The surface to be covered, on a bacterial YbaK/aminoacyl-tRNA synthetase-associated domain-containing protein, is a patchwork of helices and loops where hydrophobic side chains lie among charged ones. The binder is a nanobody, and both chains are numbered sequentially, without an antibody numbering scheme.

Target: MSDHPVFDVLCDLLTTSGARFRVLEHPAEGKSDVIAAIRGTRPEQGAKAMLCTFKDGGGSTALAVIPGHLKIDFRKVADAVGRRKATLAPPDVAATVTRCVMGAVPPFVFDGNVTLVVDPALVERNDEIAFNAGRLDRSVVLDSADYVRIARPLLADITRPEAADGDALAG

Starting nanobody: QVQLQESGGGLVQPGGSLRLSCAASGDISSLYSMGWYRQSPGKQRELVATIMSDGGTKHVYSVKGRFTISRENAKNAWYLQMNSLKPEDTGVYYCHAFLLRRSASWGQGTQVTVSS

Every structure and every effect on binding described here is computed, not measured.

At the outset, the binder's CDR1 and CDR2 loops face the target's stretch from Arg152 to Leu155, CDR3 reaches Glu124 and the helix bearing Val148, and the framework rests near Asp79. Each candidate is built on the running best and compared with it.

The first candidate combines S33D, M52R and A104R. Ser33 grazes the target's Leu155, Met52 grazes Arg152 and Pro153, and Ala104 lies against Glu124. With these changes, the complex is predicted to form more readily, and all three are carried forward. Arg104 rests on the target's Pro120 and forms salt bridges with Glu124 and Asp157, while Asp33 stays marginal and Arg52 sits near the like-charged Arg152. The new charge pairing plausibly outweighs contacts lost by the binder's His96 and Arg101, though no change is isolated.

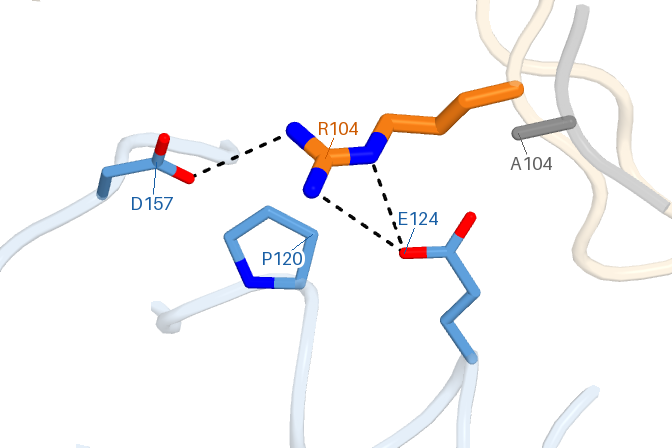
A104R beside the target's Pro120, Glu124 and Asp157, with the old side chain gray, the new one orange and target residues blue. In every panel, a dashed line is a polar contact in that particular model; the text follows the consensus of the predictions, so the two can differ.

Next comes K58N, at a CDR2 lysine lying against the target's Leu154. The model suggests that affinity ends up much higher, so this becomes the running best. Asn58 keeps that contact and adds a hydrogen bond to the backbone of the target's Ala80. A short, neutral amide probably suits this spot better than a long, charged chain.

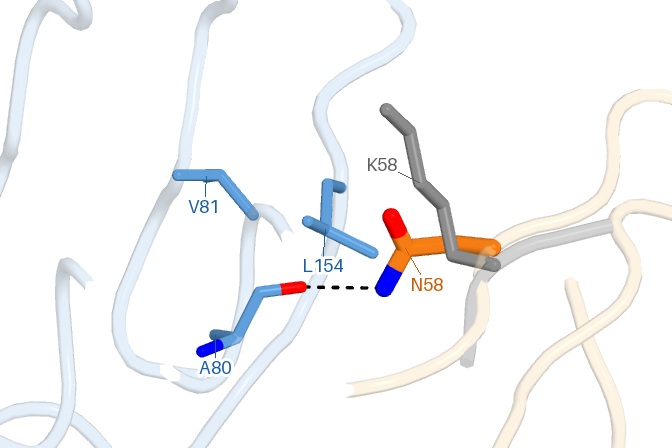
K58N with the target's Ala80, Val81 and Leu154.

Now consider Y32F, R52K and D54E. Tyr32 nestles against the target's Val148, Arg152 and Leu155 and hydrogen-bonds to the backbone of Arg152 and Pro153. Arg52 hardly reaches that loop, and Asp54 pairs with Arg152. This variant is expected to bind less tightly than the running best. Glu54 keeps the salt bridge and Lys52 gains a hydrogen bond to Pro153, but Phe32, lacking the hydroxyl, retains only the packing. That loss is a reasonable suspect among the three.

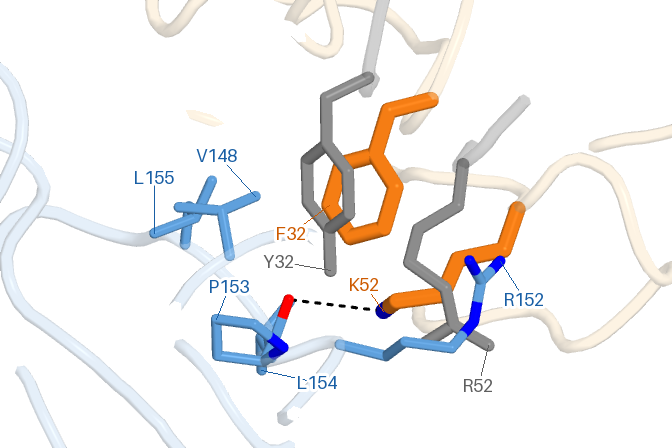
Y32F and R52K with the target's Val148 and Arg152 through Leu155.

S30D, G56V and S103P alter peripheral positions: Ser30 and Gly56 have no lasting target contact, and Ser103 only brushes Glu124. The complex is predicted to form more readily, and the trio is kept. None of the new residues holds a steady contact, but the binder's Arg52 now lies against the target's Arg152 and hydrogen-bonds to its backbone, and Leu100 reaches Arg149. Some other contacts fade, so the explanation is uncertain, though a shift in loop shape is possible.

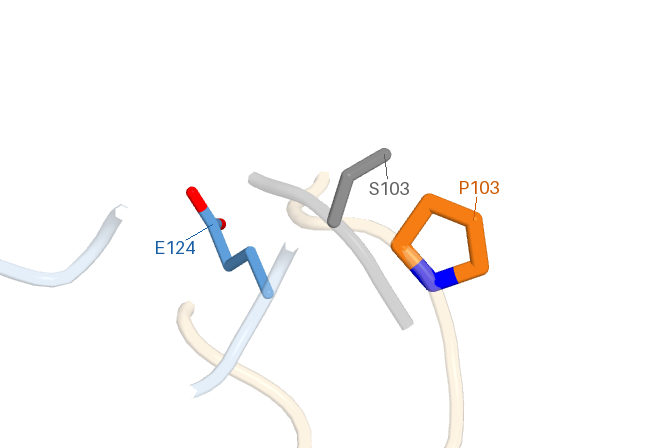
S103P near the target's Glu124.

The following candidate carries D33S, N58Y and F98Y. Asp33 grazes the target's Leu155, Asn58 touches Ala80 and Leu154, and Phe98 covers Glu124 and Leu155. The model puts affinity lower than before. Tyr98 adds contact with the target's Pro120, but Ser33 has no steady partner, Tyr58 lacks the hydrogen bond to Ala80, and Leu100 leaves Arg149. Any of these losses could contribute.

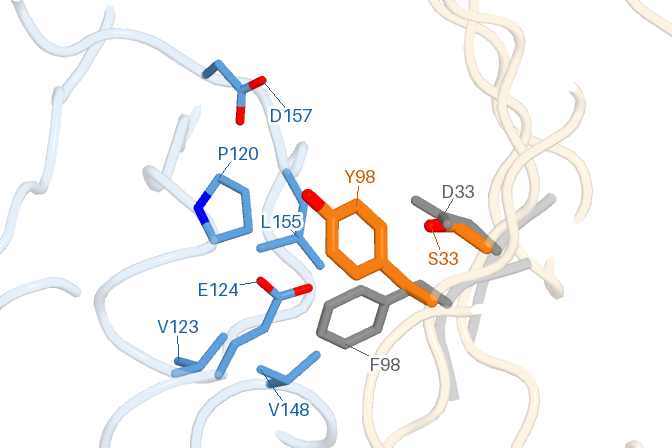
F98Y and D33S amid the target's Pro120, Val123, Glu124, Val148, Leu155 and Asp157.

Take D54L, L100H and R104Y together. Asp54 and Arg104 form salt bridges with the target's Arg152 and Glu124 respectively, and Leu100 rests on Val148 and Arg149. Predicted binding is far weaker than for the running best. No reliable bound structure emerges, so new contacts cannot be read. Removing charge pairs while making a hydrophobic contact more polar may simply cost too much.

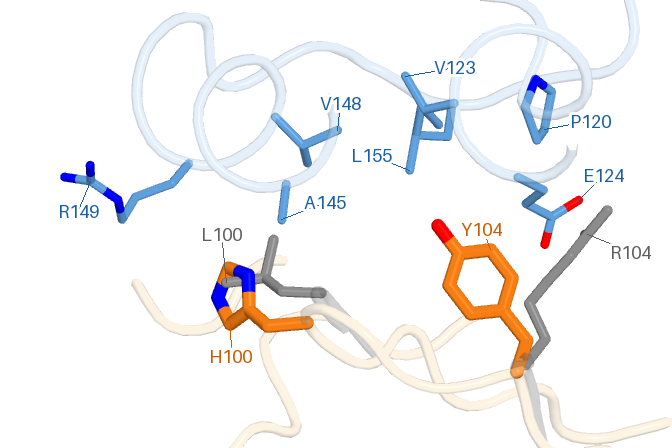
R104Y and L100H overlaid on the earlier pose, near the target's Pro120, Glu124, Val148 and Arg149.

R52A shortens the arginine that lies along the target's Arg152 and hydrogen-bonds to its backbone. The complex should, by prediction, form less readily. Ala52 scarcely reaches Arg152. Evidently the arginine's packing and hydrogen bond are worth more than any repulsion between like charges.

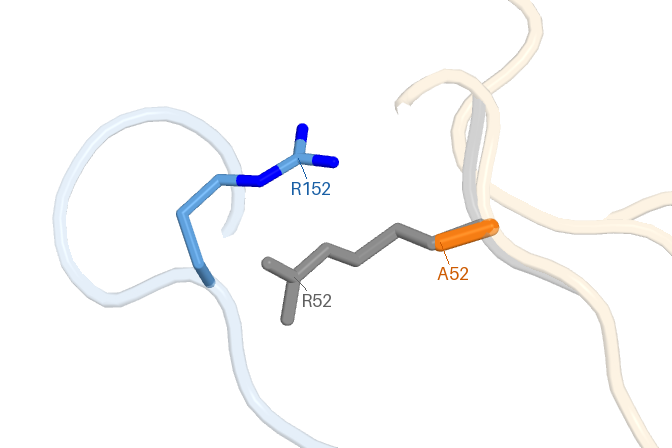
R52A beside the target's Arg152.

D33P replaces a CDR1 residue that only skims the target's Leu155. Modelled affinity falls sharply, and the binder cannot be placed with confidence. So faint a contact does not explain the drop. Proline restricts the backbone and lacks an amide hydrogen, so it may distort the loop beside the binder's Tyr32.

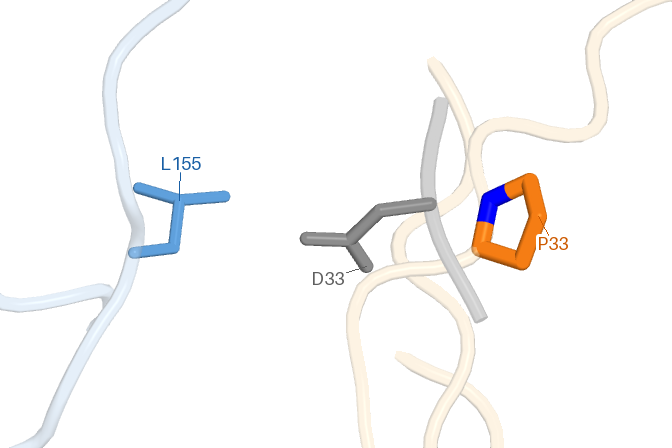
D33P next to the target's Leu155.

With L100D, the residue in question is the CDR3 leucine resting on the target's Val148 and Arg149. This variant is computed to bind far less tightly than the running best, and its placement is unreliable. Although aspartate might in principle pair with Arg149, the site probably needs a nonpolar side chain to cover Val148.

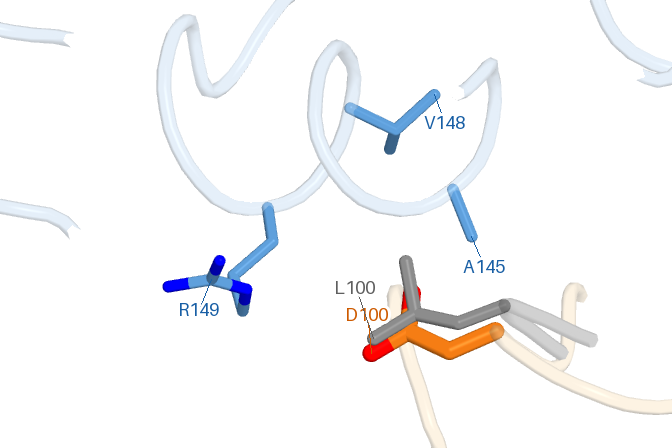
L100D overlaid on the earlier pose, with the target's Ala145, Val148 and Arg149.

Another candidate joins N58S, F98L and L100R. Asn58 hydrogen-bonds to the target's Ala80, Phe98 covers Glu124 and Leu155, and Leu100 meets Val148 and Arg149. The complex is expected to form much less readily, and no dependable arrangement is found. A charge at position 100 may again be at fault, this time one that repels the target's Arg149, but the smaller side chains at 58 and 98 could share the blame.

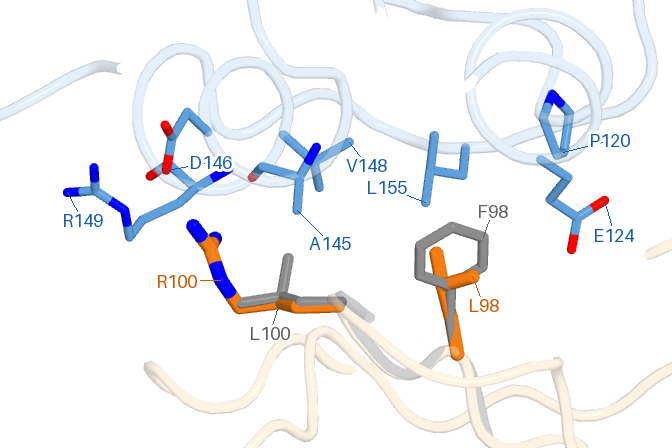
F98L and L100R overlaid on the earlier pose, with target residues including Glu124, Val148, Arg149 and Leu155.

S53G, D54N and H59N all fall in CDR2. Ser53 has no regular partner, Asp54 pairs with the target's Arg152, and His59 brushes Ala80 and Gly82. The model suggests a decline in affinity. Gly53 and Asn59 still contribute little contact, while neutral Asn54 gives up the salt bridge and Arg52 stops packing against Arg152. The missing negative charge is the likeliest cause, perhaps because it helps the binder's arginine tolerate the target's.

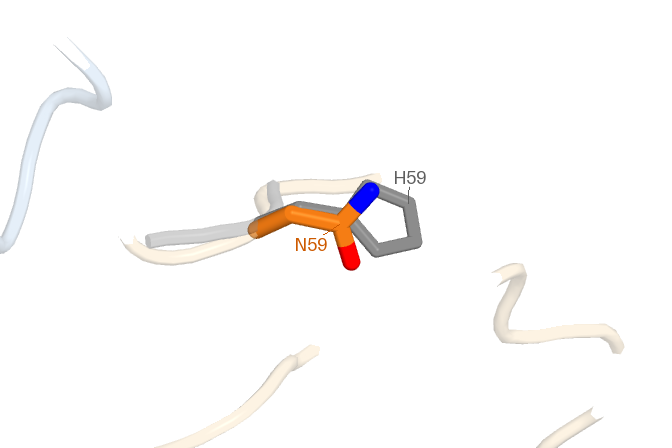
H59N, with no target residue close enough to be drawn.

Y32R exchanges the tyrosine that sits among the target's Val148, Arg152 and Leu155 and hydrogen-bonds to the neighboring backbone. The variant is predicted to bind much less tightly than the running best. Arg32 keeps only the contact with Val148, and the binder's Arg52, Leu100 and Arg101 also lose contacts, despite some gains elsewhere. A flexible, positive chain beside the target's Arg152 seems a poor substitute for a polar ring.

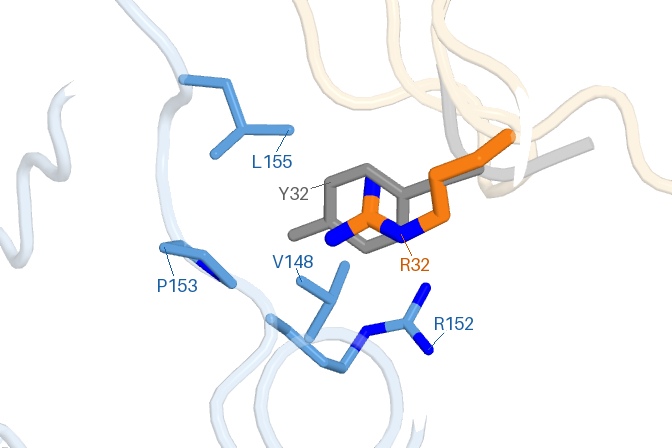
Y32R with the target's Val148, Arg152, Pro153 and Leu155.

Consider R52Y, H59Q and F98I. Arg52 engages the target's Arg152, His59 lightly touches Ala80 and Gly82, and Phe98 lies over Glu124 and Leu155. The prediction is that the complex forms far less readily, with no trustworthy structure to inspect. Losing the arginine is costly even alone, as R52A indicates, and branched isoleucine may fill the space of a flat ring badly.

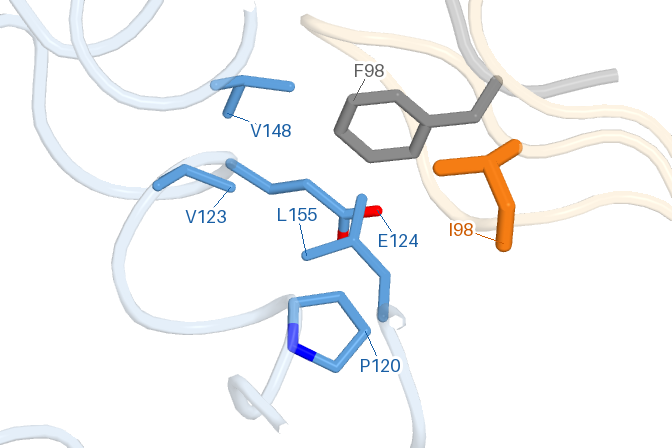
F98I with the target's Pro120, Val123, Glu124, Val148 and Leu155.

Y32I, R52H and R104N act across the CDRs. Tyr32 and Arg52 both hydrogen-bond to the target's backbone around Arg152, and Arg104 pairs with Glu124. Affinity, as modelled, is much lower than before, and the binder's position is left unresolved. Isoleucine has no side-chain hydrogen bond to offer and asparagine no charge, so several anchors probably give way together.

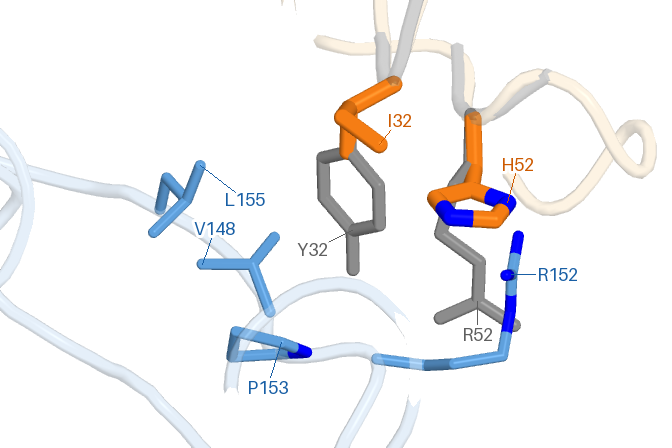
Y32I and R52H overlaid on the earlier pose, with the target's Val148, Arg152, Pro153 and Leu155.

Now take Y32H, N58Y and F98W. Tyr32 binds along the target's Arg152 loop, Asn58 touches Ala80 and Leu154, and Phe98 covers Glu124 and Leu155. This variant is expected to bind about as tightly as the running best, which stays in place. His32 preserves packing on the target's Val148 and Arg152 and the hydrogen bond to Pro153. Tyr58 trades the Ala80 bond for contact with Thr115, and Trp98 spreads onto Pro120 and Val123. Broader packing may offset the lost hydrogen bonding.

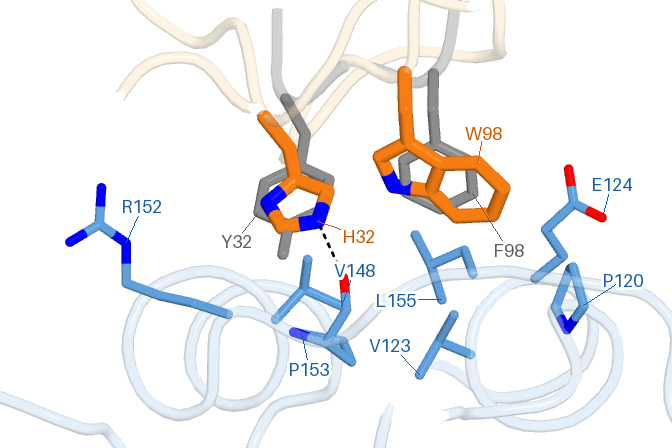
Y32H and F98W among target residues including Pro120, Val123, Val148, Arg152 and Pro153.

Y32G, F98W and R104D replace the tyrosine at the target's Arg152 loop, the phenylalanine over Leu155 and the arginine paired with Glu124. The complex is predicted to form far less readily, and no convincing bound structure results. Since Trp98 is tolerated in the preceding candidate, suspicion falls on glycine emptying the tyrosine's site and on Asp104 facing the like-charged Glu124.

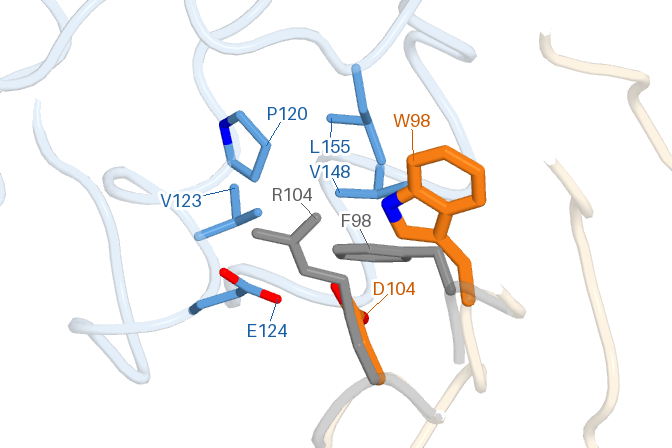
F98W and R104D overlaid on the earlier pose, with the target's Pro120, Val123, Glu124, Val148 and Leu155.

The best design overall is the fourth candidate, carrying S30D, S33D, M52R, G56V, K58N, S103P and A104R. Its interface is modelled with confidence, and its predicted binding is far stronger than the starting nanobody's.

Final design: QVQLQESGGGLVQPGGSLRLSCAASGDISDLYDMGWYRQSPGKQRELVATIRSDGVTNHVYSVKGRFTISRENAKNAWYLQMNSLKPEDTGVYYCHAFLLRRPRSWGQGTQVTVSS

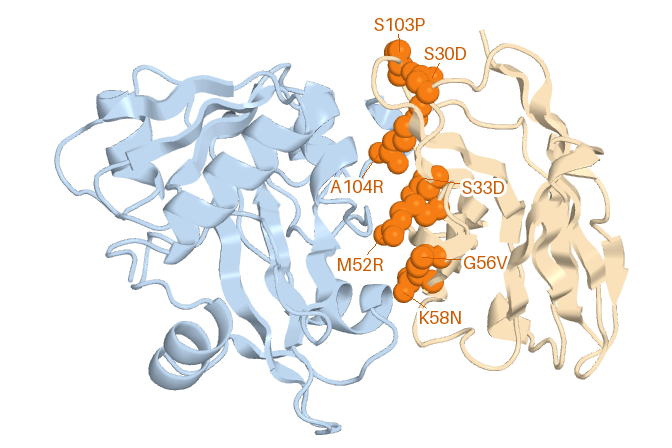
The whole final complex, with the target pale blue, the binder pale orange and side chains that differ from the start as orange spheres.

The predictions favor a hydrophobic center ringed by polar anchors. Binder position 32 calls for a ring that packs near the target's Val148 and hydrogen-bonds to the backbone at Pro153: tyrosine, or possibly histidine. Position 98 seems to suit an aromatic residue over the target's Leu155, and position 100 a nonpolar one, such as leucine, against Val148.

Around these, the model prefers Arg52 and an acidic residue at 54 for the target's Arg152, Asn58 for the Ala80 backbone, and Arg104 for Glu124. The binder's Arg101 pairs with the target's Asp143 and Asp146, and framework Tyr61 holds Asp79, though neither is varied here. On the same computed evidence, avoid proline at 33, arginine at 32, alanine at 52 and aspartate at 100. Less certainly, because they appear only in combinations, avoid arginine at 100, aliphatic residues at 98 and loss of the complementary charges at 54 and 104.